The target was the TonB C-terminal domain-containing protein from Roseivirga.

Target sequence: MKKLSLLLVIVLFASCGEEDLYIKPDGSDIQAAGIVSDDKSSSDQVFLMTEESPEFPGGMSNYNKFLRENLKYPEEAKNLGIEGNVYISFIVQETGELSDFEVVRSVGGGCDEEALRVLMDSPNWTPGKQGGKTVKTRMQIRTVFRL

Starting binder sequence: ERRYRFVNSENERQQFEQFFARLEQALQNNEEAQRELEEIKRLVEKLLAGEYSREDLRRLRELLRRLYNSNKDEFSPSLQNMIQHFIQFLPFLQ

Co-folded model of the target and the binder:
């Protein structure tokens, strides 16, 4: 019990997230601050504007075709006469995978869920590029529901 | 609250600063374009502060399209793509 008490104190000490406390001389010593900063900045940075924009494979005409083939008007929305545009924000990863979906303008009646479903079912997109590197890029898309 | 919100990100502000620096360099010999760019910058500051109207967005889109169409030969292909990417983003702020 007493031996475990000392060990728990050390663990709690490290758990406090105090980097200097944990012999983070590495964090301060290695000037890995540059390396850690670069690595962290690269992996966490999401671009709004890129030199090469992300796009659906084959471009917007292929995206429109994909919507025509896959988008289904929800029965509830159809029965209630609900129309509108669902706006979705998402990230195109460096791999072209889509993530971090957020409905930023909703319509309701099941339209939001349907727009998300179709977008999540899309193939990998061509990723954005900045400075010759693939980067995470935030994109927005509008899905139209019109009767 | 259906709009895209700039989440006071240092990253977003830095990206716009770099974007404007490239536009300034490309347009350095065109006083009229420089004046238009200053108005674009002021409108972008309103966007970043969350203090913009639909009129501000319409004017920003108009100014960006005008700047692009009148000066596209001064822009590298990559800068052209960045301008178009920003123009495409604006409707999502309404």
């Amino acid at each position: 019990m007493k031996k475990l008490s000392l060990l728990l104190v050390i663990v709690l000490f490290a758990s406090c997230g105090e980097e200097d406390l944990y012999i983070k001389p590495d964090g301060s010593d290695i000037q890995a601050a540059g390396i850690v900063s670069d690595d962290k900045s690269s992996s966490d940075q999401v671009f709004l504007m890129t030199e090469e924009s992300p796009e659906f494979p084959g471009g917007m005409s292929n995206y429109n075709k994909f919507l025509r083939e896959n988008l289904k008007y929800p029965e509830e929305a159809k029965n209630l006469g609900i129309e509108g545009n669902v706006y979705i924000s998402f990230i195109v990863q460096e791999t072209g995978e889509l993530s971090d979906f957020e409905v930023v303008r909703s319509v309701g009646g099941g339209c939001d869920e349907e727009a998300l479903r179709v977008l999540m079912d899309s193939p990998n997109w061509t990723p954005g590029k900045q400075g010759g590197k693939t980067v995470k890029t935030r994109m927005q898309i509008r899905t139209v529901f019109r009767l | 609250e259906r709009r895209y919100r700039f989440v006071n990100s240092e990253n977003e502000r830095q990206q716009f600063e770099q974007f404007f620096a490239r536009l300034e360099q490309a347009l350095q010999n065109n006083e009229e374009a420089q004046r238009e760019l200053e108005e674009i910058k002021r409108l972008v500051e309103k966007l970043l502060a969350g203090e913009y109207s639909r009129e501000d967005l319409r004017r920003l889109r108009e100014l960006l399209r005008r700047l692009y169409n009148s000066n596209k030969d001064e822009f590298s292909p990559s800068l052209q793509n960045m301008i178009q990417h920003f123009i495409q983003f604006l409707p999502f702020l309404q």

All structures and changes in binding described here were predicted computationally, and none was confirmed by measurement.

## Mutant 1: P91E

P91E was predicted to improve binding. Neither proline nor glutamate at this position in the binder's fourth helix held a steady contact with the target. The binder settled differently, bringing its F89 against target L48 while its F92 lost contact with target I141. Removing a proline may have made the helix more regular, although the contacts did not establish a cause. This mutant became the working design.

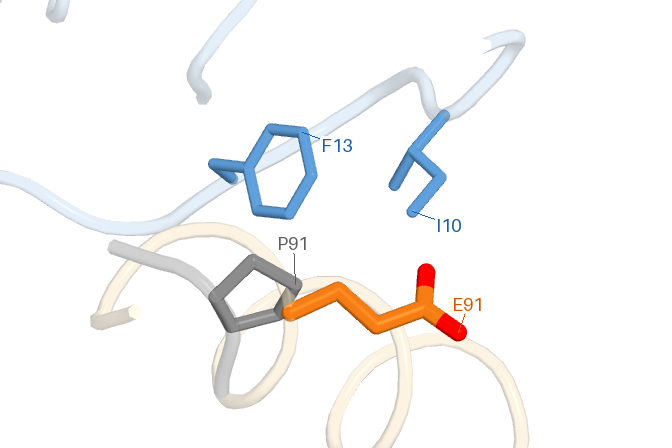
P91E near target I10 and F13, with the old binder laid onto the new pose, the old side chain in gray, the new one in orange and target residues in blue. The close-ups each come from a single predicted structure, whose polar contacts are dashed; only those that persist from model to model count as bonds in the text.

## Mutant 2: Q94W

Q94W, applied to the working design, yielded a binder of about equal predicted strength. The binder's last residue hydrogen-bonded to target R105 through its backbone both before and after, a bond that requires no particular side chain. A change in pose also brought binder M82 against target M49, without evident benefit. The mutation was not kept.

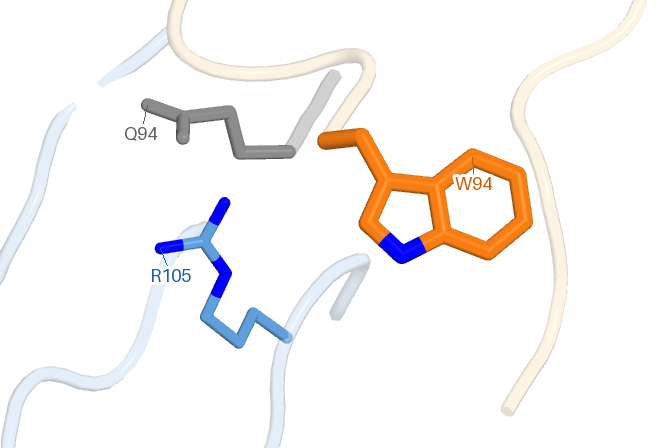
Q94W beside target R105, with the old binder laid onto the new pose.

## Mutant 3: R3S+E91P

With R3S+E91P in place, the binder was predicted to bind more loosely. Neither original residue had a steady target contact; in the altered pose, S3 grazed target V104 and P91 grazed target R105. Returning proline to the fourth helix plausibly undid the earlier gain, but a contribution from R3S could not be excluded. The working design retained R3 and E91.

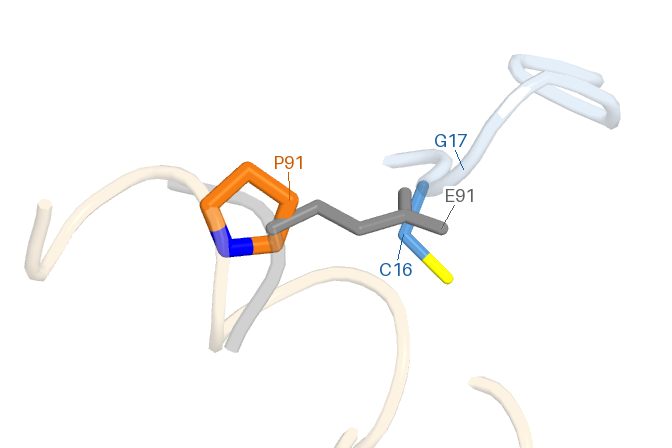
E91P near target C16 and G17, with the old binder laid onto the new pose.

## Mutant 4: N8T

According to the model, N8T likely had no effect on binding. The binder moved somewhat, but this loop position made no lasting contact with the target as either asparagine or threonine. Exchanging small polar residues there appeared to matter little, and N8 was retained.

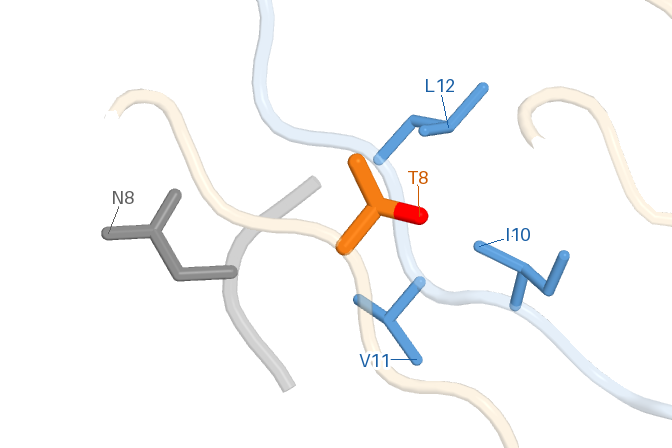
N8T near target I10, V11 and L12, with the old binder laid onto the new pose.

## Mutant 5: R5V

The next change was R5V, and the predicted outcome was essentially unchanged binding. Arginine in this binder loop had no stable partner on the target, whereas valine rested against target I30. The binder also repositioned so that its M82 met target M49. These added hydrophobic contacts were apparently too minor to matter, and the mutation was set aside.

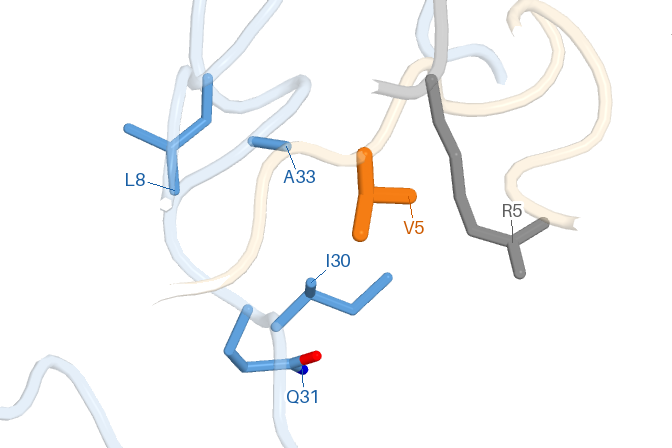
R5V with target L8, I30, Q31 and A33.

## Mutant 6: Q88M

The Q88M mutant seemed, in the prediction, to bind about as strongly as the working design. Although position 88 lay in the fourth helix between the binder's contact residues H85 and F89, neither glutamine nor methionine engaged the target consistently. The added hydrophobicity presumably had nothing to act on, and Q88 stayed.

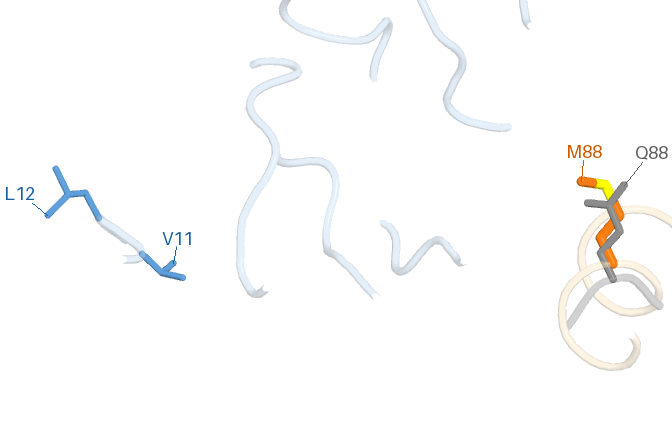
Q88M near target V11 and L12.

## Mutant 7: M82Y+F86V

M82Y+F86V was predicted to impair binding severely. In the working design, binder M82 lay against target T50 and E51, and binder F86, one helical turn away, lay against target M49. The mutant could not be placed reliably, so its contacts were unknown. A bulky, rigid tyrosine may have crowded the interface, while valine, shorter and less suited to a helix, may have left M49 poorly covered. The two effects could not be separated, and both mutations were discarded.

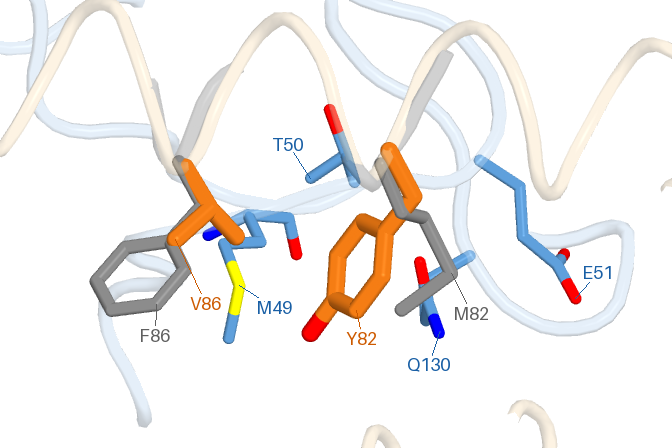
M82Y+F86V laid onto the earlier design's pose, with target M49, T50, E51 and Q130.

## Mutant 8: F19Y+F86Q

F19Y+F86Q yielded a much looser binder in the model. F19, in the binder's first helix, and F86, in its fourth, had both contacted target M49, surrounding its nonpolar side chain with aromatic rings. No trustworthy arrangement of the mutant complex emerged. A hydroxyl and an amide would both be costly to bury against methionine, which could explain the decline, though neither was tested alone. The working design kept both phenylalanines.

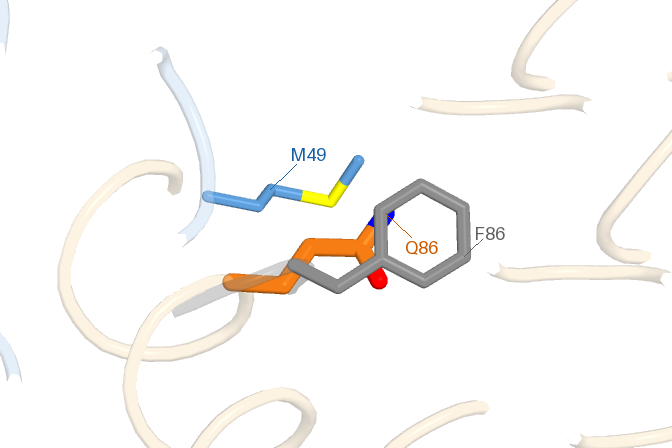
F86Q beside target M49.

## Mutant 9: Y4F

Once Y4F was introduced, the binder was expected to bind as before. In the working design, this loop tyrosine had no persistent target contact, and removing its hydroxyl created none. The pose adjusted, adding contacts from binder M82 to target M49 and from binder F92 to target I141 and R142, but these brought no clear advantage. Y4 was retained.

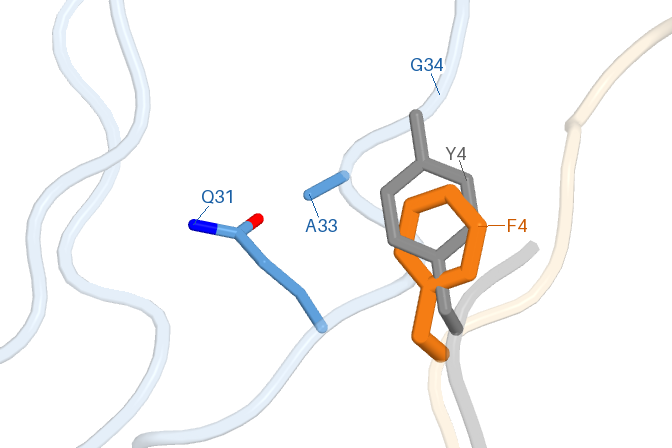
Y4F near target Q31, A33 and G34, with the old binder laid onto the new pose.

## Mutant 10: F86G+Q94Y

The model indicated that F86G+Q94Y likely diminished binding. In a displaced pose, G86 only brushed target M49, which the phenylalanine ring had covered. Y94 lost the backbone hydrogen bond to target R105 and remained in marginal contact with it. Because tryptophan had been tolerated at position 94, loss of the ring at 86 was the likelier cause, although this pair did not isolate it. Neither mutation was carried forward.

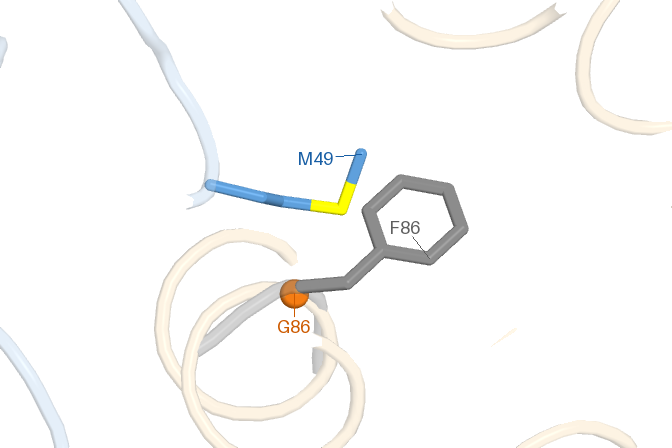
F86G beside target M49.

## Mutant 11: S78G+I87L

The binder next received S78G+I87L, and the predicted result was an improvement. Both positions lay in the fourth helix. S78 had rested against target E51, which G78 scarcely reached, while neither isoleucine nor leucine at 87 steadily touched the target. As the binder resettled, its M82 gained contact with target M49 and its H85 lost a hydrogen bond to target S53.

The M82 contact had also appeared in neutral mutants, so the contacts did not readily explain the gain. Glycine may have eased the approach to E51, or leucine may have stabilized the helix. Both mutations entered the working design.

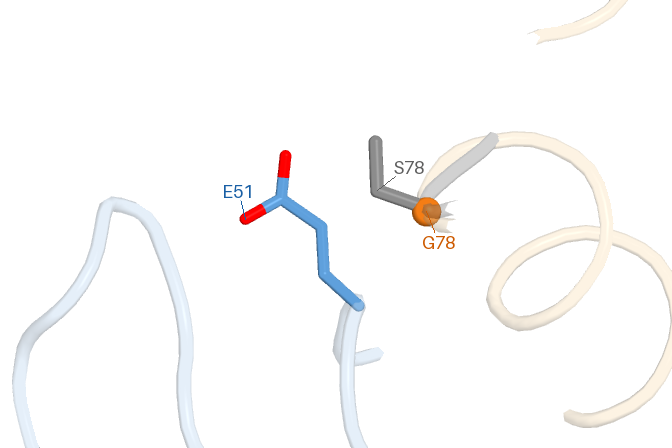
S78G beside target E51, with the old binder laid onto the new pose.

## Mutant 12: Q94L

The Q94L mutant appeared to match the working design in predicted affinity. Q94 by now made only glancing contact with target R105, and with leucine the binder shifted and recovered the backbone hydrogen bond. The lack of benefit suggested that this bond at the chain's end contributed little. Q94 was kept.

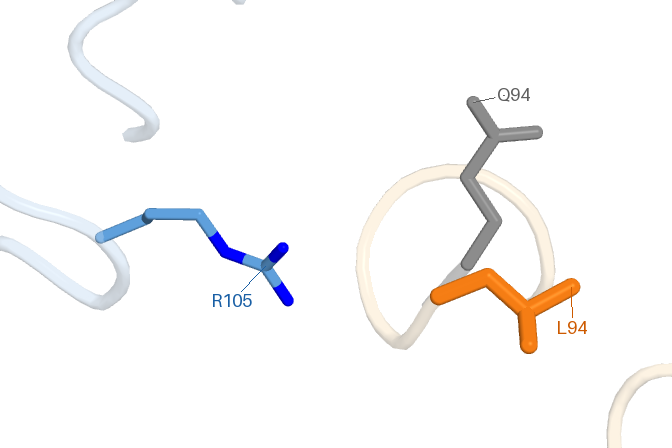
Q94L beside target R105.

## Mutant 13: H85M

H85M was predicted to improve binding by a large margin. Histidine at this fourth-helix position had contacted target L48 and M49 and hydrogen-bonded to the backbone of both L48 and T50, as well as to the T50 side chain. Methionine gave up those bonds and lay along target M49, T50 and S53. In the new pose, binder N81 gained hydrogen bonds to the target's T50 backbone and to S53.

The flexible, nonpolar side chain may have fitted this loop better than a rigid imidazole, while N81 took over some of the polar bonding. H85M was incorporated into the working design.

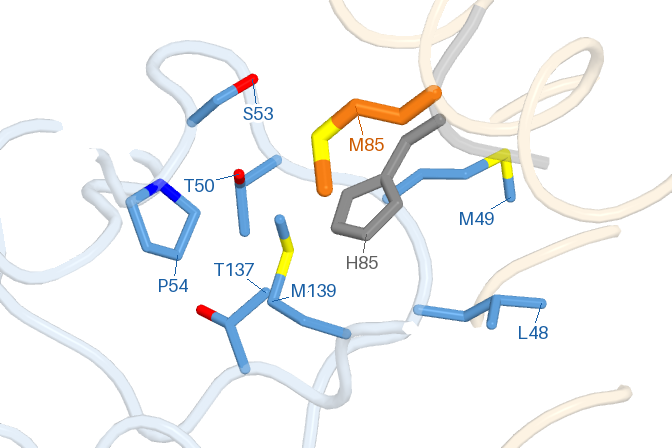
H85M with target L48, M49, T50, S53, P54, T137 and M139.

## Mutant 14: N81H

Applied to this binder, N81H gave weaker predicted binding. Asparagine, one turn from M85, had hydrogen-bonded to the backbone of target T50 and E51 and to S53. Histidine, in a changed pose, contacted target E51, E52 and S53 and bonded to both the backbone and side chain of S53, but lost the bonds to T50 and E51. The compact amide seemed better matched to the loop's backbone, and N81 was retained.

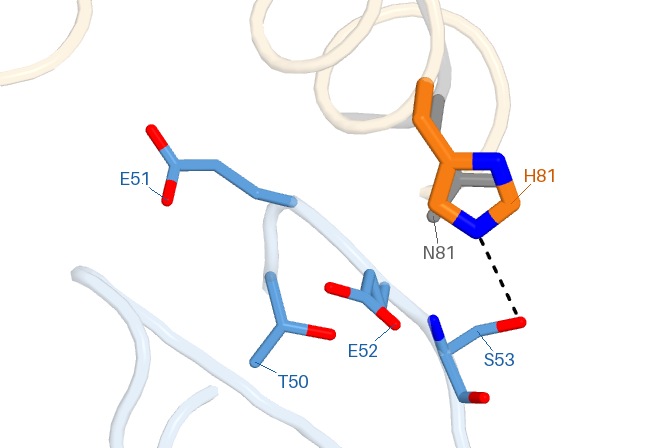
N81H with target T50, E51, E52 and S53.

## Mutant 15: N11P

With N11P, the binder was computed to bind much as before. N11, early in the first helix, had rested against target Q45 and hydrogen-bonded to it. Proline could not donate such a bond and, after the binder shifted, only skimmed Q45. This contact was apparently dispensable, and proline is often tolerated near the start of a helix. The mutation was not adopted.

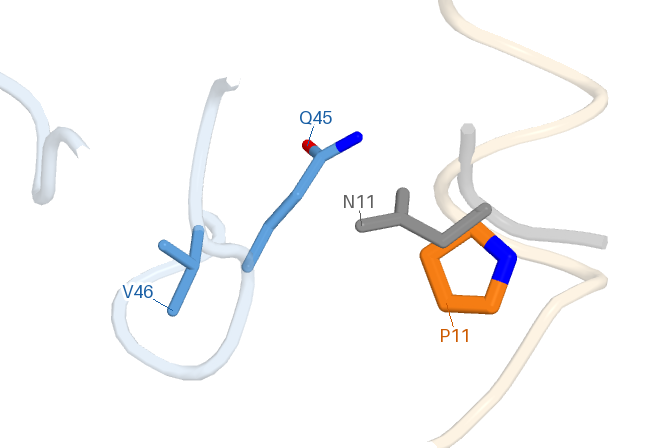
N11P with target Q45 and V46.

## Final design and target preferences

The best design overall was mutant 13, which carried S78G+H85M+I87L+P91E. It was predicted to bind far better than the starting binder, and its interface was modelled with confidence.

Final binder sequence: ERRYRFVNSENERQQFEQFFARLEQALQNNEEAQRELEEIKRLVEKLLAGEYSREDLRRLRELLRRLYNSNKDEFSPGLQNMIQMFLQFLEFLQ

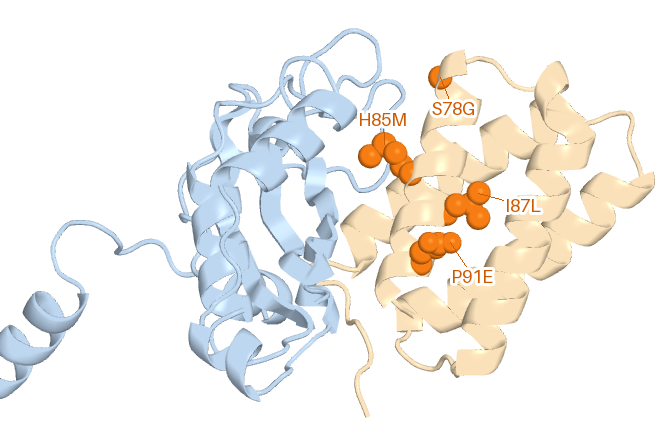
The whole final complex, with the target in pale blue, the binder in pale orange and side chains that differ from the start as orange spheres.

The predictions favored a binder that gripped the target loop from Q45 to S53 with its first and fourth helices. At the center, target M49 was surrounded by nonpolar side chains from binder F16, F19, M82, M85 and F86, with methionine strongly preferred to histidine at 85. Polar groups flanked this cluster: binder N81 bonded to target S53 and the T50 and E51 backbone, Q15 bonded to the target's V46 and L48 backbone, and R22 formed a salt bridge with target E51. Binder F89 and F92 extended the interface to target Y87, V104 and Q140. Of these flanking residues only N81 was varied, and its small amide was preferred to histidine.

The predictions also favored glutamate over proline at binder position 91, and G78 with L87 as a pair. They disfavored every mutant that replaced F86 with a smaller or polar residue, especially those that also put tyrosine at 19 or 82, although F86 was never changed alone. The single substitutions tried at binder positions 4, 5, 8, 11, 88 and 94 made little predicted difference.